Student: How can a nanobody grip a site on urease subunit beta where nonpolar side chains sit among charged ones, and backbone groups need hydrogen bonds from either water or a partner?

The target: MIPGEILFADEPVAFNEGREAVRLTVLNTADRPVQVGSHYHFAEANPGLEFDRAAAHGRRLDIAAGTAVRFEPGIPVDVRLIPLAGARVVVGLRGATGGALDA

The starting binder: EVQLLESGGGLVQPGGSLRLSCAASGFTISDYYMSWVRQAPGKGPEWVSGIGQDQDKIYYARSVKGRFTISRDNSKNTLYLQMNSLRAEDTAVYYCARYDPVFYNPPRRRPYEYRGQGTLVTVSS

This is the structural model for those sequences.
């Protein structure tokens, strides 16, 4: 991917949808607001945000493309994270005859 | 009904210590993210510290980290703030606050639901 490129999620990844969603509580411990966009790799968000970064690895906010969440200092926000776009569909067996996966 | 009652404020010299208490009624304190917020004269509210639900996740604003300690006693349903090495800039009315655990959904719920009336801390020679 080109650094700075805006990725549009025109085709949402169907990889274990509801089952792969992770819910985290995020607390901004900094002294100013932090904003995180929909396409950002959440595990790399501003260090002032406290949350389980291992659980956030490979994931982004489950919000509309081109939008963001603003984390105010000291206010916990529960967010839902989903896998980053482009992941293969492991549950391609959902349409077993469709051939989403070689298996 | 939810009630929060802060106490333990007073006049203290710089470098001194004070312990604030927040007695909660109408809910179980360990079920919620609880925080201390302060408001200095002529300024807006400033988050100080928070303590999480089951894991006692504890957070501090950078201005108080290393000097203040948040804790709670679940058997007394009471939140505490131990303030050490106090400075003049710590002068404020201190409130405890209960945070409703809400999942992020548009439209979003309000972040603060309940505060007590506060307790005044004055740090002065």
């Amino acid at each position: 991917m080109i650094p700075g490129e805006i990725l549009f999620a025109d085709e949402p990844v169907a990889f274990n949808e509801g089952r792969e969603a992770v819910r985290l509580t995020v607390l901004n411990t900094a002294d100013r607001p932090v904003q995180v966009g929909s396409h950002y790799h959440f595990a790399e968000a501003n260090p002032g945000l406290e949350f389980d970064r291992a659980a956030a690895h490979g994931r982004r906010l489950d919000i509309a493309a081109g939008t963001a969440v603003r984390f105010e200092p000291g206010i916990p926000v529960d967010v839902r994270l989903i896998p980053l776009a482009g992941a293969r569909v492991v549950v391609g067996l959902r349409g077993a005859t469709g051939g989403a996966l070689d298996a | 009904e939810v009630q929060l009652l802060e106490s333990g404020g007073g006049l203290v010299q710089p470098g001194g210590s004070l312990r604030l208490s927040c007695a909660a009624s109408g809910f179980t304190i360990s079920d919620y993210y609880m925080s201390w917020v302060r408001q200095a004269p002529g300024k807006g509210p400033e988050w100080v510290s928070g303590i999480g639900q089951d894991q006692d996740k504890i957070y501090y604003a950078r201005s108080v980290k290393g000097r203040f300690t948040i804790s709670r006693d679940n058997s007394k349903n009471t939140l505490y703030l131990q303030m050490n090495s106090l400075r003049a800039e710590d002068t404020a009315v201190y409130y405890c606050a209960r945070y409703d655990p809400v999942f992020y959904n548009p439209p979003r719920r309000r972040p603060y639901e309940y505060r007590g009336q506060g307790t005044l801390v004055t740090v002065s020679s």

Tutor: Burying nonpolar surface generally pays, while burying unpaired polar groups costs. The structures here are computed, so every effect on binding is a prediction rather than a measurement. Numbering runs sequentially along each chain, not by an antibody scheme. Each step edits the parent, the best binder so far.

Student: What does Y99I do in CDR3?

Tutor: The tyrosine rests on target I75 and P76. Predicted affinity holds about level, and the parent stays. The variant can't be placed reliably, leaving its contacts unknown.

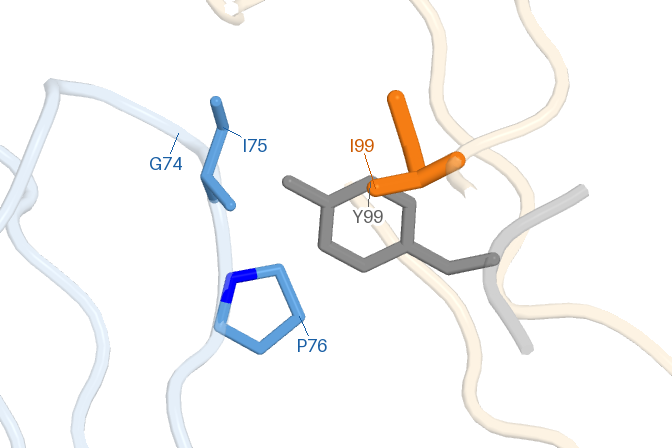
Y99I beside target G74, I75 and P76, with the old side chain gray, the new orange and the target blue. These views use one predicted model apiece and draw its polar contacts as dashes; the description keeps to bonds found in a majority of the models.

Student: And Y99I together with P111V?

Tutor: Like Y99, the binder's P111 touches target I75. Computed binding goes down. That casts suspicion on the valine, though there is no dependable pose to show why.

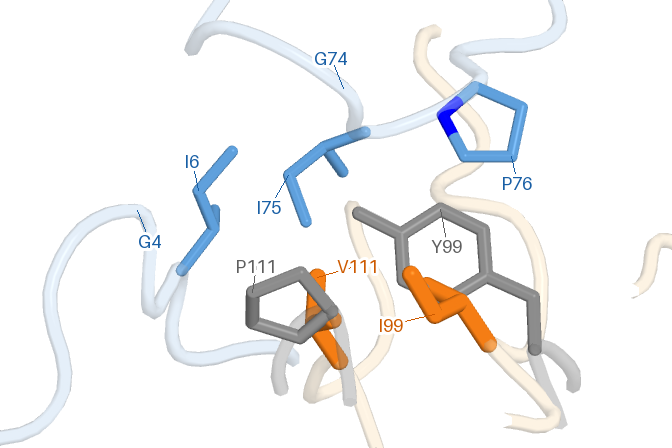
Y99I and P111V with target G4, I6 and G74 to P76, the old binder overlaid on the new pose.

Student: What about R108L?

Tutor: This CDR3 arginine has no lasting target contact. The calculation is indifferent and the binding geometry uncertain, so arginine remains.

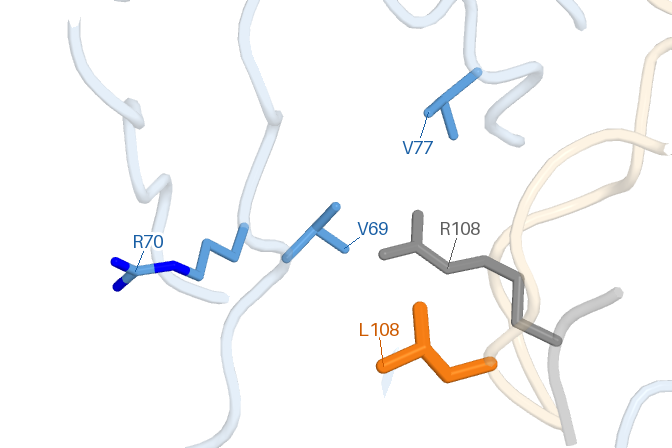
R108L near target V69, R70 and V77.

Student: Suppose Y59E comes with Y99F?

Tutor: Y59 in CDR2 lies against target L27, T29 and E50, and Y99 against target I75 and P76. The pair is disfavored by the calculation. Glutamate might repel target E50, but the pose is unreliable and either edit could be responsible.

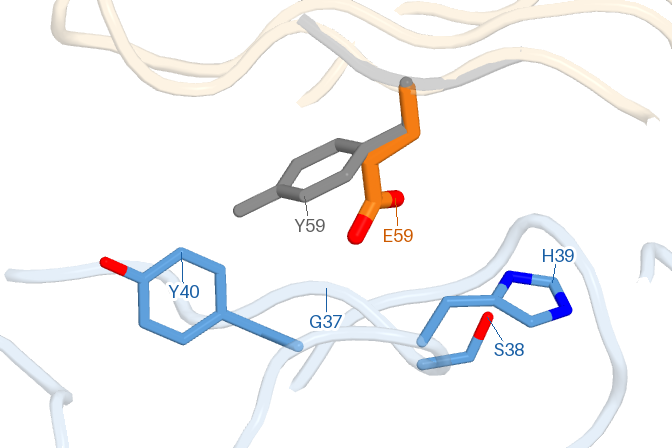
Y59E with target G37 to Y40, the old binder overlaid on the new pose.

Student: How does Y112F fare?

Tutor: This CDR3 tyrosine makes no consistent contact. Predicted affinity falls without its hydroxyl, and no trustworthy pose explains the loss.

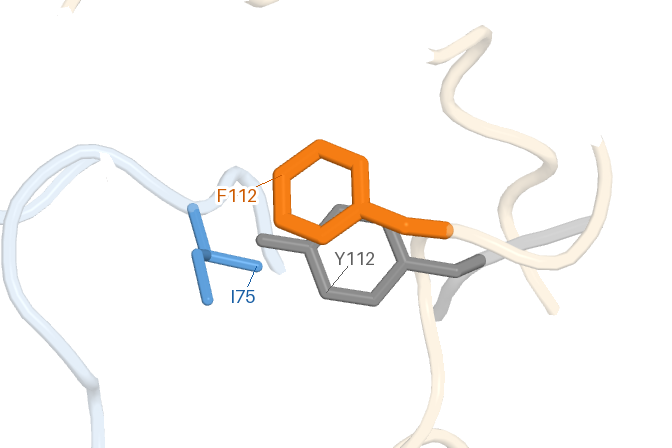
Y112F with target I75, the old binder overlaid on the new pose.

Student: What happens with G52M in CDR2?

Tutor: The glycine has no stable hold on the target. Computed binding goes up, making this the parent. Methionine reaches target L27, and binder Y104 picks up target I63. The flexible nonpolar side chain probably covers leucine surface that glycine cannot reach.

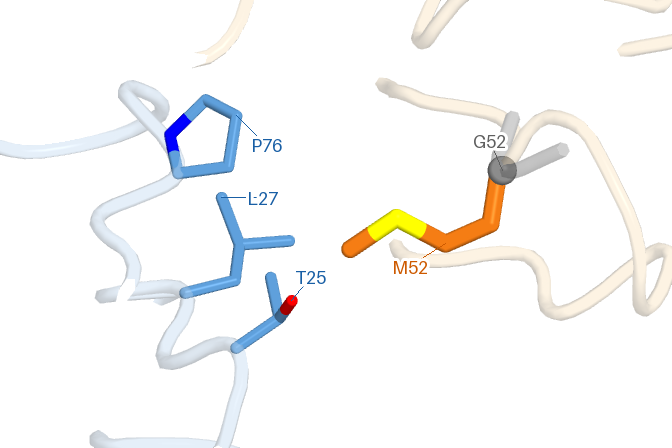
G52M beside target T25, L27 and P76.

Student: What of P101I, R109Y and P111A, all in CDR3?

Tutor: In this parent, P101 grazes target D78 and the other two lack steady contacts. The trio is predicted to bind better and is carried forward. I101 meets target I75 and P76, and A111 meets I75 too. Y109 lies against target R70, I75 and V77 and hydrogen-bonds to the backbone of R70 and E72.

The binder shifts, and its Y104 loses contacts, including a backbone hydrogen bond to target D78. The new packing and bonds plausibly outweigh that, though no single edit can be credited.

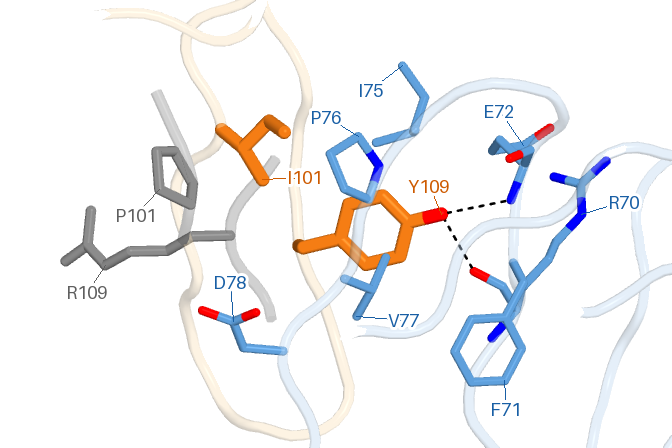
R109Y and P101I with target R70 to E72 and I75 to D78.

Student: And Q53P, D54E and Q55T?

Tutor: None of these CDR2 residues engages the target steadily. Computed binding is essentially unchanged, so the parent stands. The pose moves, but the replacements find no partners either.

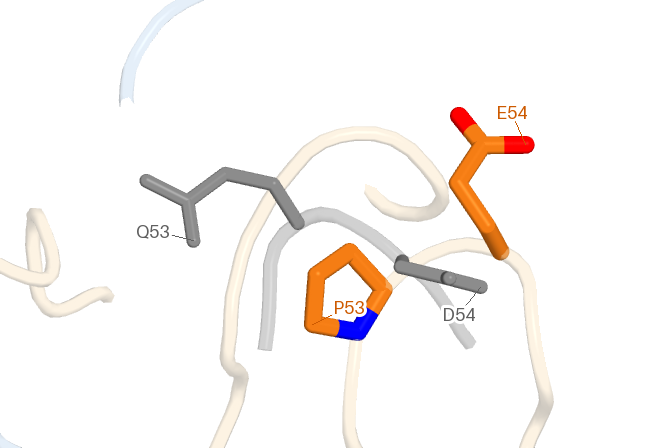
Q53P and D54E, with no target residue close enough to draw.

Student: How about S30G with Y112K?

Tutor: Neither S30 in CDR1 nor Y112 has a regular target partner. Predicted affinity rises, and both edits are kept. The new residues make no steady contact either, but the pose shifts: binder M52, Y59 and I101 gain target L27, T29 and V77 respectively, while other contacts lapse. The effect may be indirect.

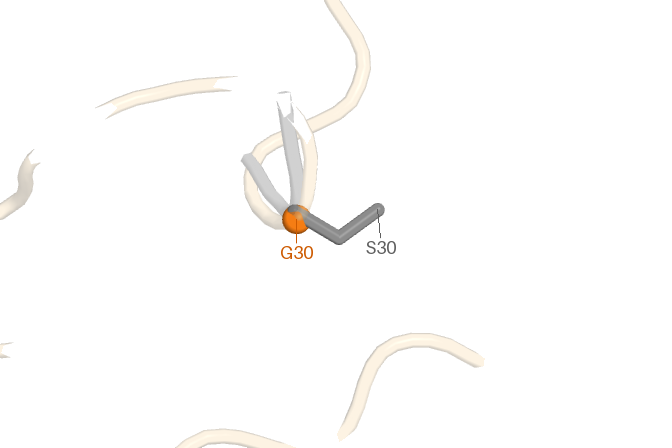
S30G with no target residue nearby, the old binder overlaid on the new pose.

Student: What if Y99I returns with V102P?

Tutor: Y99 touches target I75, and V102 shares a backbone hydrogen bond with target D78. This step is favored by the calculation and becomes the parent. Both contacts survive, P102 adds packing on target V77, and binder Y109 bonds to the backbone of target R70. Proline may stiffen CDR3 in a shape that suits the target strand, though its share isn't isolated.

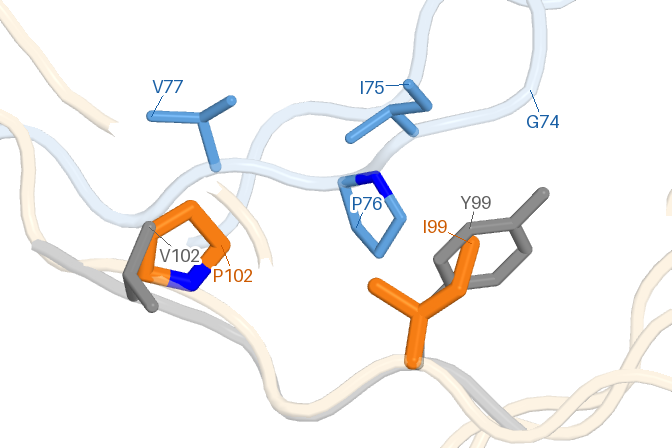
V102P and Y99I beside target G74 to V77.

Student: Then I99Y with P106S?

Tutor: I99 sits on target I75, while P106 brushes target I63. Computed binding goes down. Tyrosine only skims I75, serine has no steady partner, and binder P102 and Y109 both lose target V77. That lost packing may outweigh a new salt bridge from binder R62 to target D31.

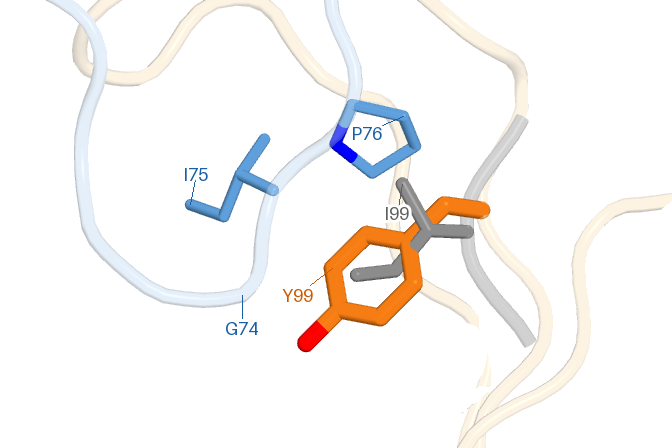
I99Y near target G74, I75 and P76.

Student: And Q55T, I99Y and P106D together?

Tutor: Q55 has no steady partner, while I99 and P106 again start at target I75 and, lightly, I63. This variant is predicted to bind worse. Tyrosine reaches target I75 and P76, but binder P102 loses target V77, and binder F103 loses target V79 and R80. Both this step and the previous one restore tyrosine and remove a proline, so either change could be the cost.

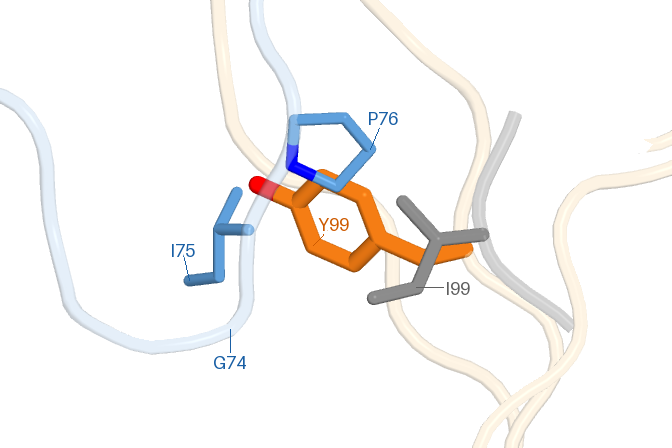
I99Y alongside target G74 to P76.

Student: What comes of I101Q with P106N?

Tutor: I101 nestles against target T25, P76 and V77, and P106 just reaches target I63. Predicted affinity falls sharply. Glutamine touches target P76 and D78, asparagine holds nothing steadily, and binder P102 and Y33 lose their hydrogen bonds to the target backbone. A polar amide probably suits this largely nonpolar patch poorly, although P106 is replaced too.

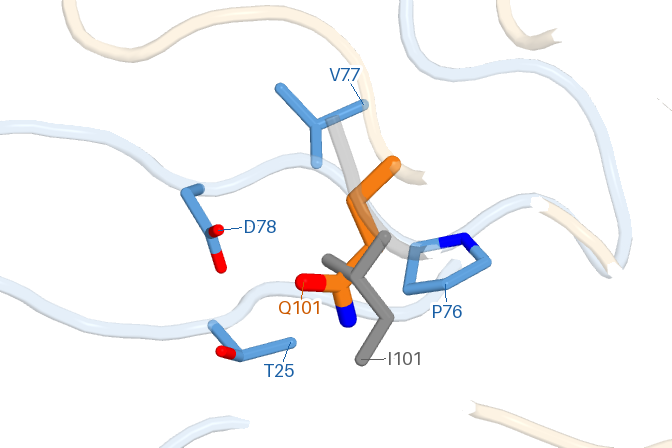
I101Q among target T25, P76, V77 and D78.

Student: What about I58T in CDR2?

Tutor: The isoleucine has no persistent target contact. Computed binding goes up slightly, and the edit is kept. Threonine has none either, so contacts don't explain the small gain.

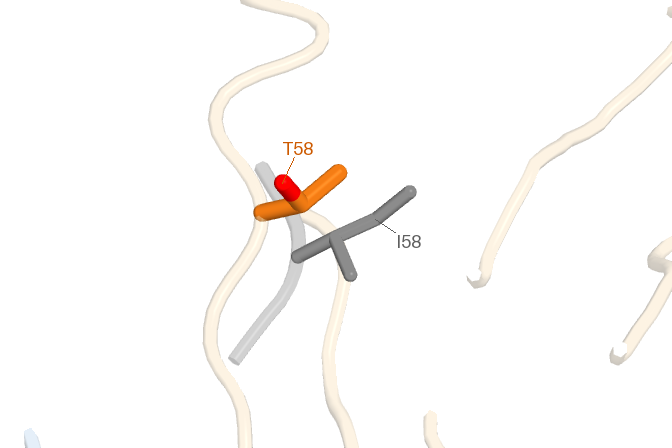
I58T, with no target residue in drawing range.

Student: And M52Y?

Tutor: Methionine leans on target L27. Predicted affinity hardly moves, and methionine stays. Tyrosine spreads over target T25, L27 and P76, while binder W47 gains L27 and binder Y33 loses it. The ring may mostly redistribute packing.

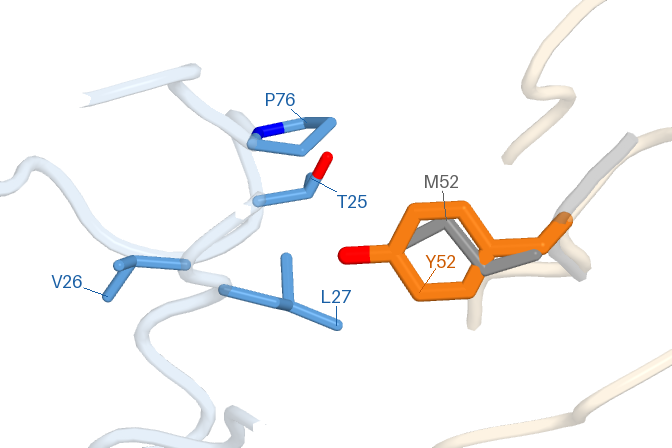
M52Y beside target T25, V26, L27 and P76.

Student: How do Y33H and F103R fare together?

Tutor: Y33 in CDR1 contacts target L27 and P76 and hydrogen-bonds to the G74 backbone. F103 covers target R23, D78, V79 and R80. The pair is disfavored by the calculation. Histidine keeps only P76, while arginine forms a salt bridge with D78 but approaches the positive R23. Lost tyrosine contacts, charge repulsion or both may be responsible.

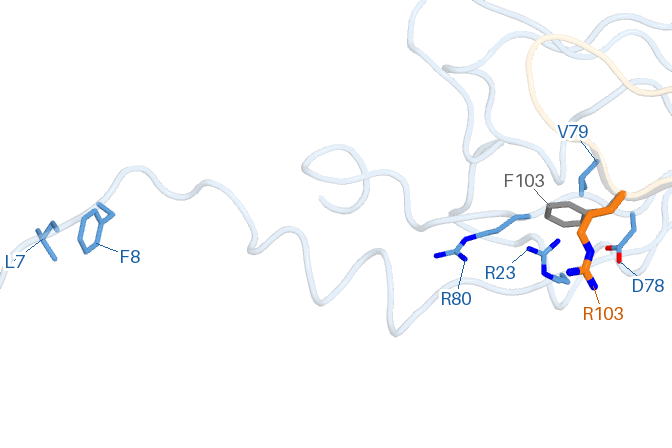
F103R with target R23, D78, V79 and R80.

Student: What does F103I do alone?

Tutor: It replaces the ring spanning those same target residues. Computed binding stays about even, and the parent is retained. Isoleucine keeps only target D78, but binder Y104 gains target V79 and binder Y109 gains target V69 and R70, perhaps compensating.

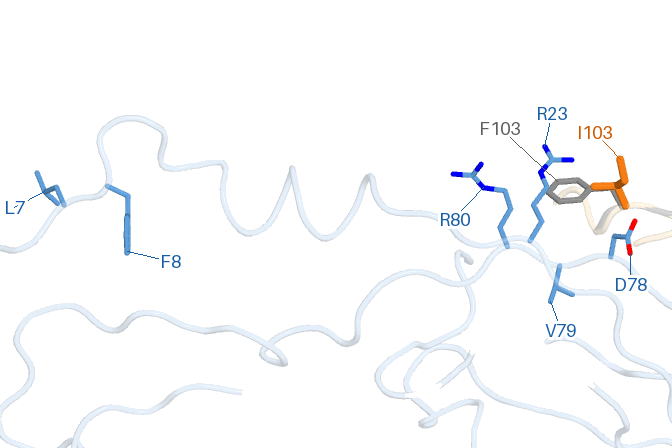
F103I near target R23 and D78 to R80.

Student: And F103K?

Tutor: Again the ring leaves target R23 and D78 to R80. Predicted affinity is much the same, so phenylalanine stays. Lysine touches target D78 and sits near R23, suggesting that a positive charge is tolerable here.

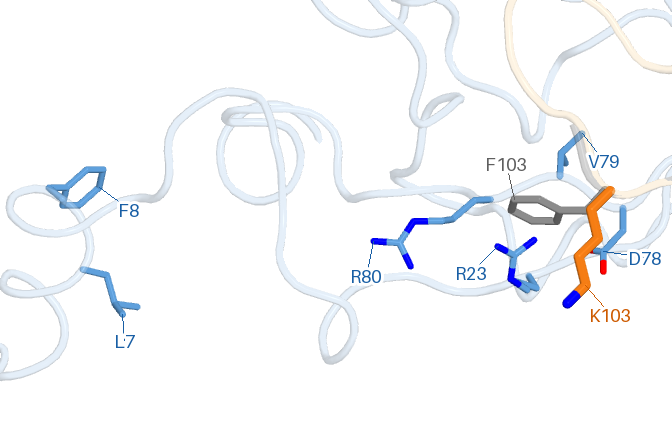
F103K beside target R23, D78, V79 and R80.

Student: Which design comes out best?

Tutor: The one carrying S30G, G52M, I58T, Y99I, P101I, V102P, R109Y, P111A and Y112K. It is predicted to bind far better than the start, with a confidently modelled interface.

Its sequence: EVQLLESGGGLVQPGGSLRLSCAASGFTIGDYYMSWVRQAPGKGPEWVSGIMQDQDKTYYARSVKGRFTISRDNSKNTLYLQMNSLRAEDTAVYYCARIDIPFYNPPRYRAKEYRGQGTLVTVSS

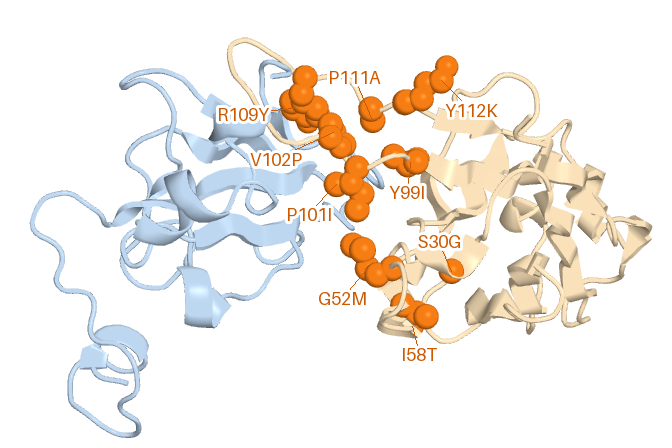
The final complex, target pale blue and binder pale orange, with side chains that differ from the start as orange spheres.

Student: So what does this target want from a binder?

Tutor: The predictions favor nonpolar cover for target L27 and I75 to V77. Methionine or tyrosine suits binder position 52, and I99, I101 and P102 line the latter stretch, though they arrive in grouped edits. Binder Y33, W47 and Y59 add aromatic packing around target L27, T29 and G74.

They also favor hydrogen bonds to the target's backbone: binder P102 and Y104 with D78, Y33 with G74, and Y109 with R70. Binder position 103 is tolerant, accepting phenylalanine, isoleucine or lysine.

Y112F is disfavored alone. The other warnings come from combinations and are less certain: avoid glutamate at 59, valine at 111, histidine at 33 paired with arginine at 103, losing the proline at 106, and especially glutamine in place of the nonpolar side chain at 101.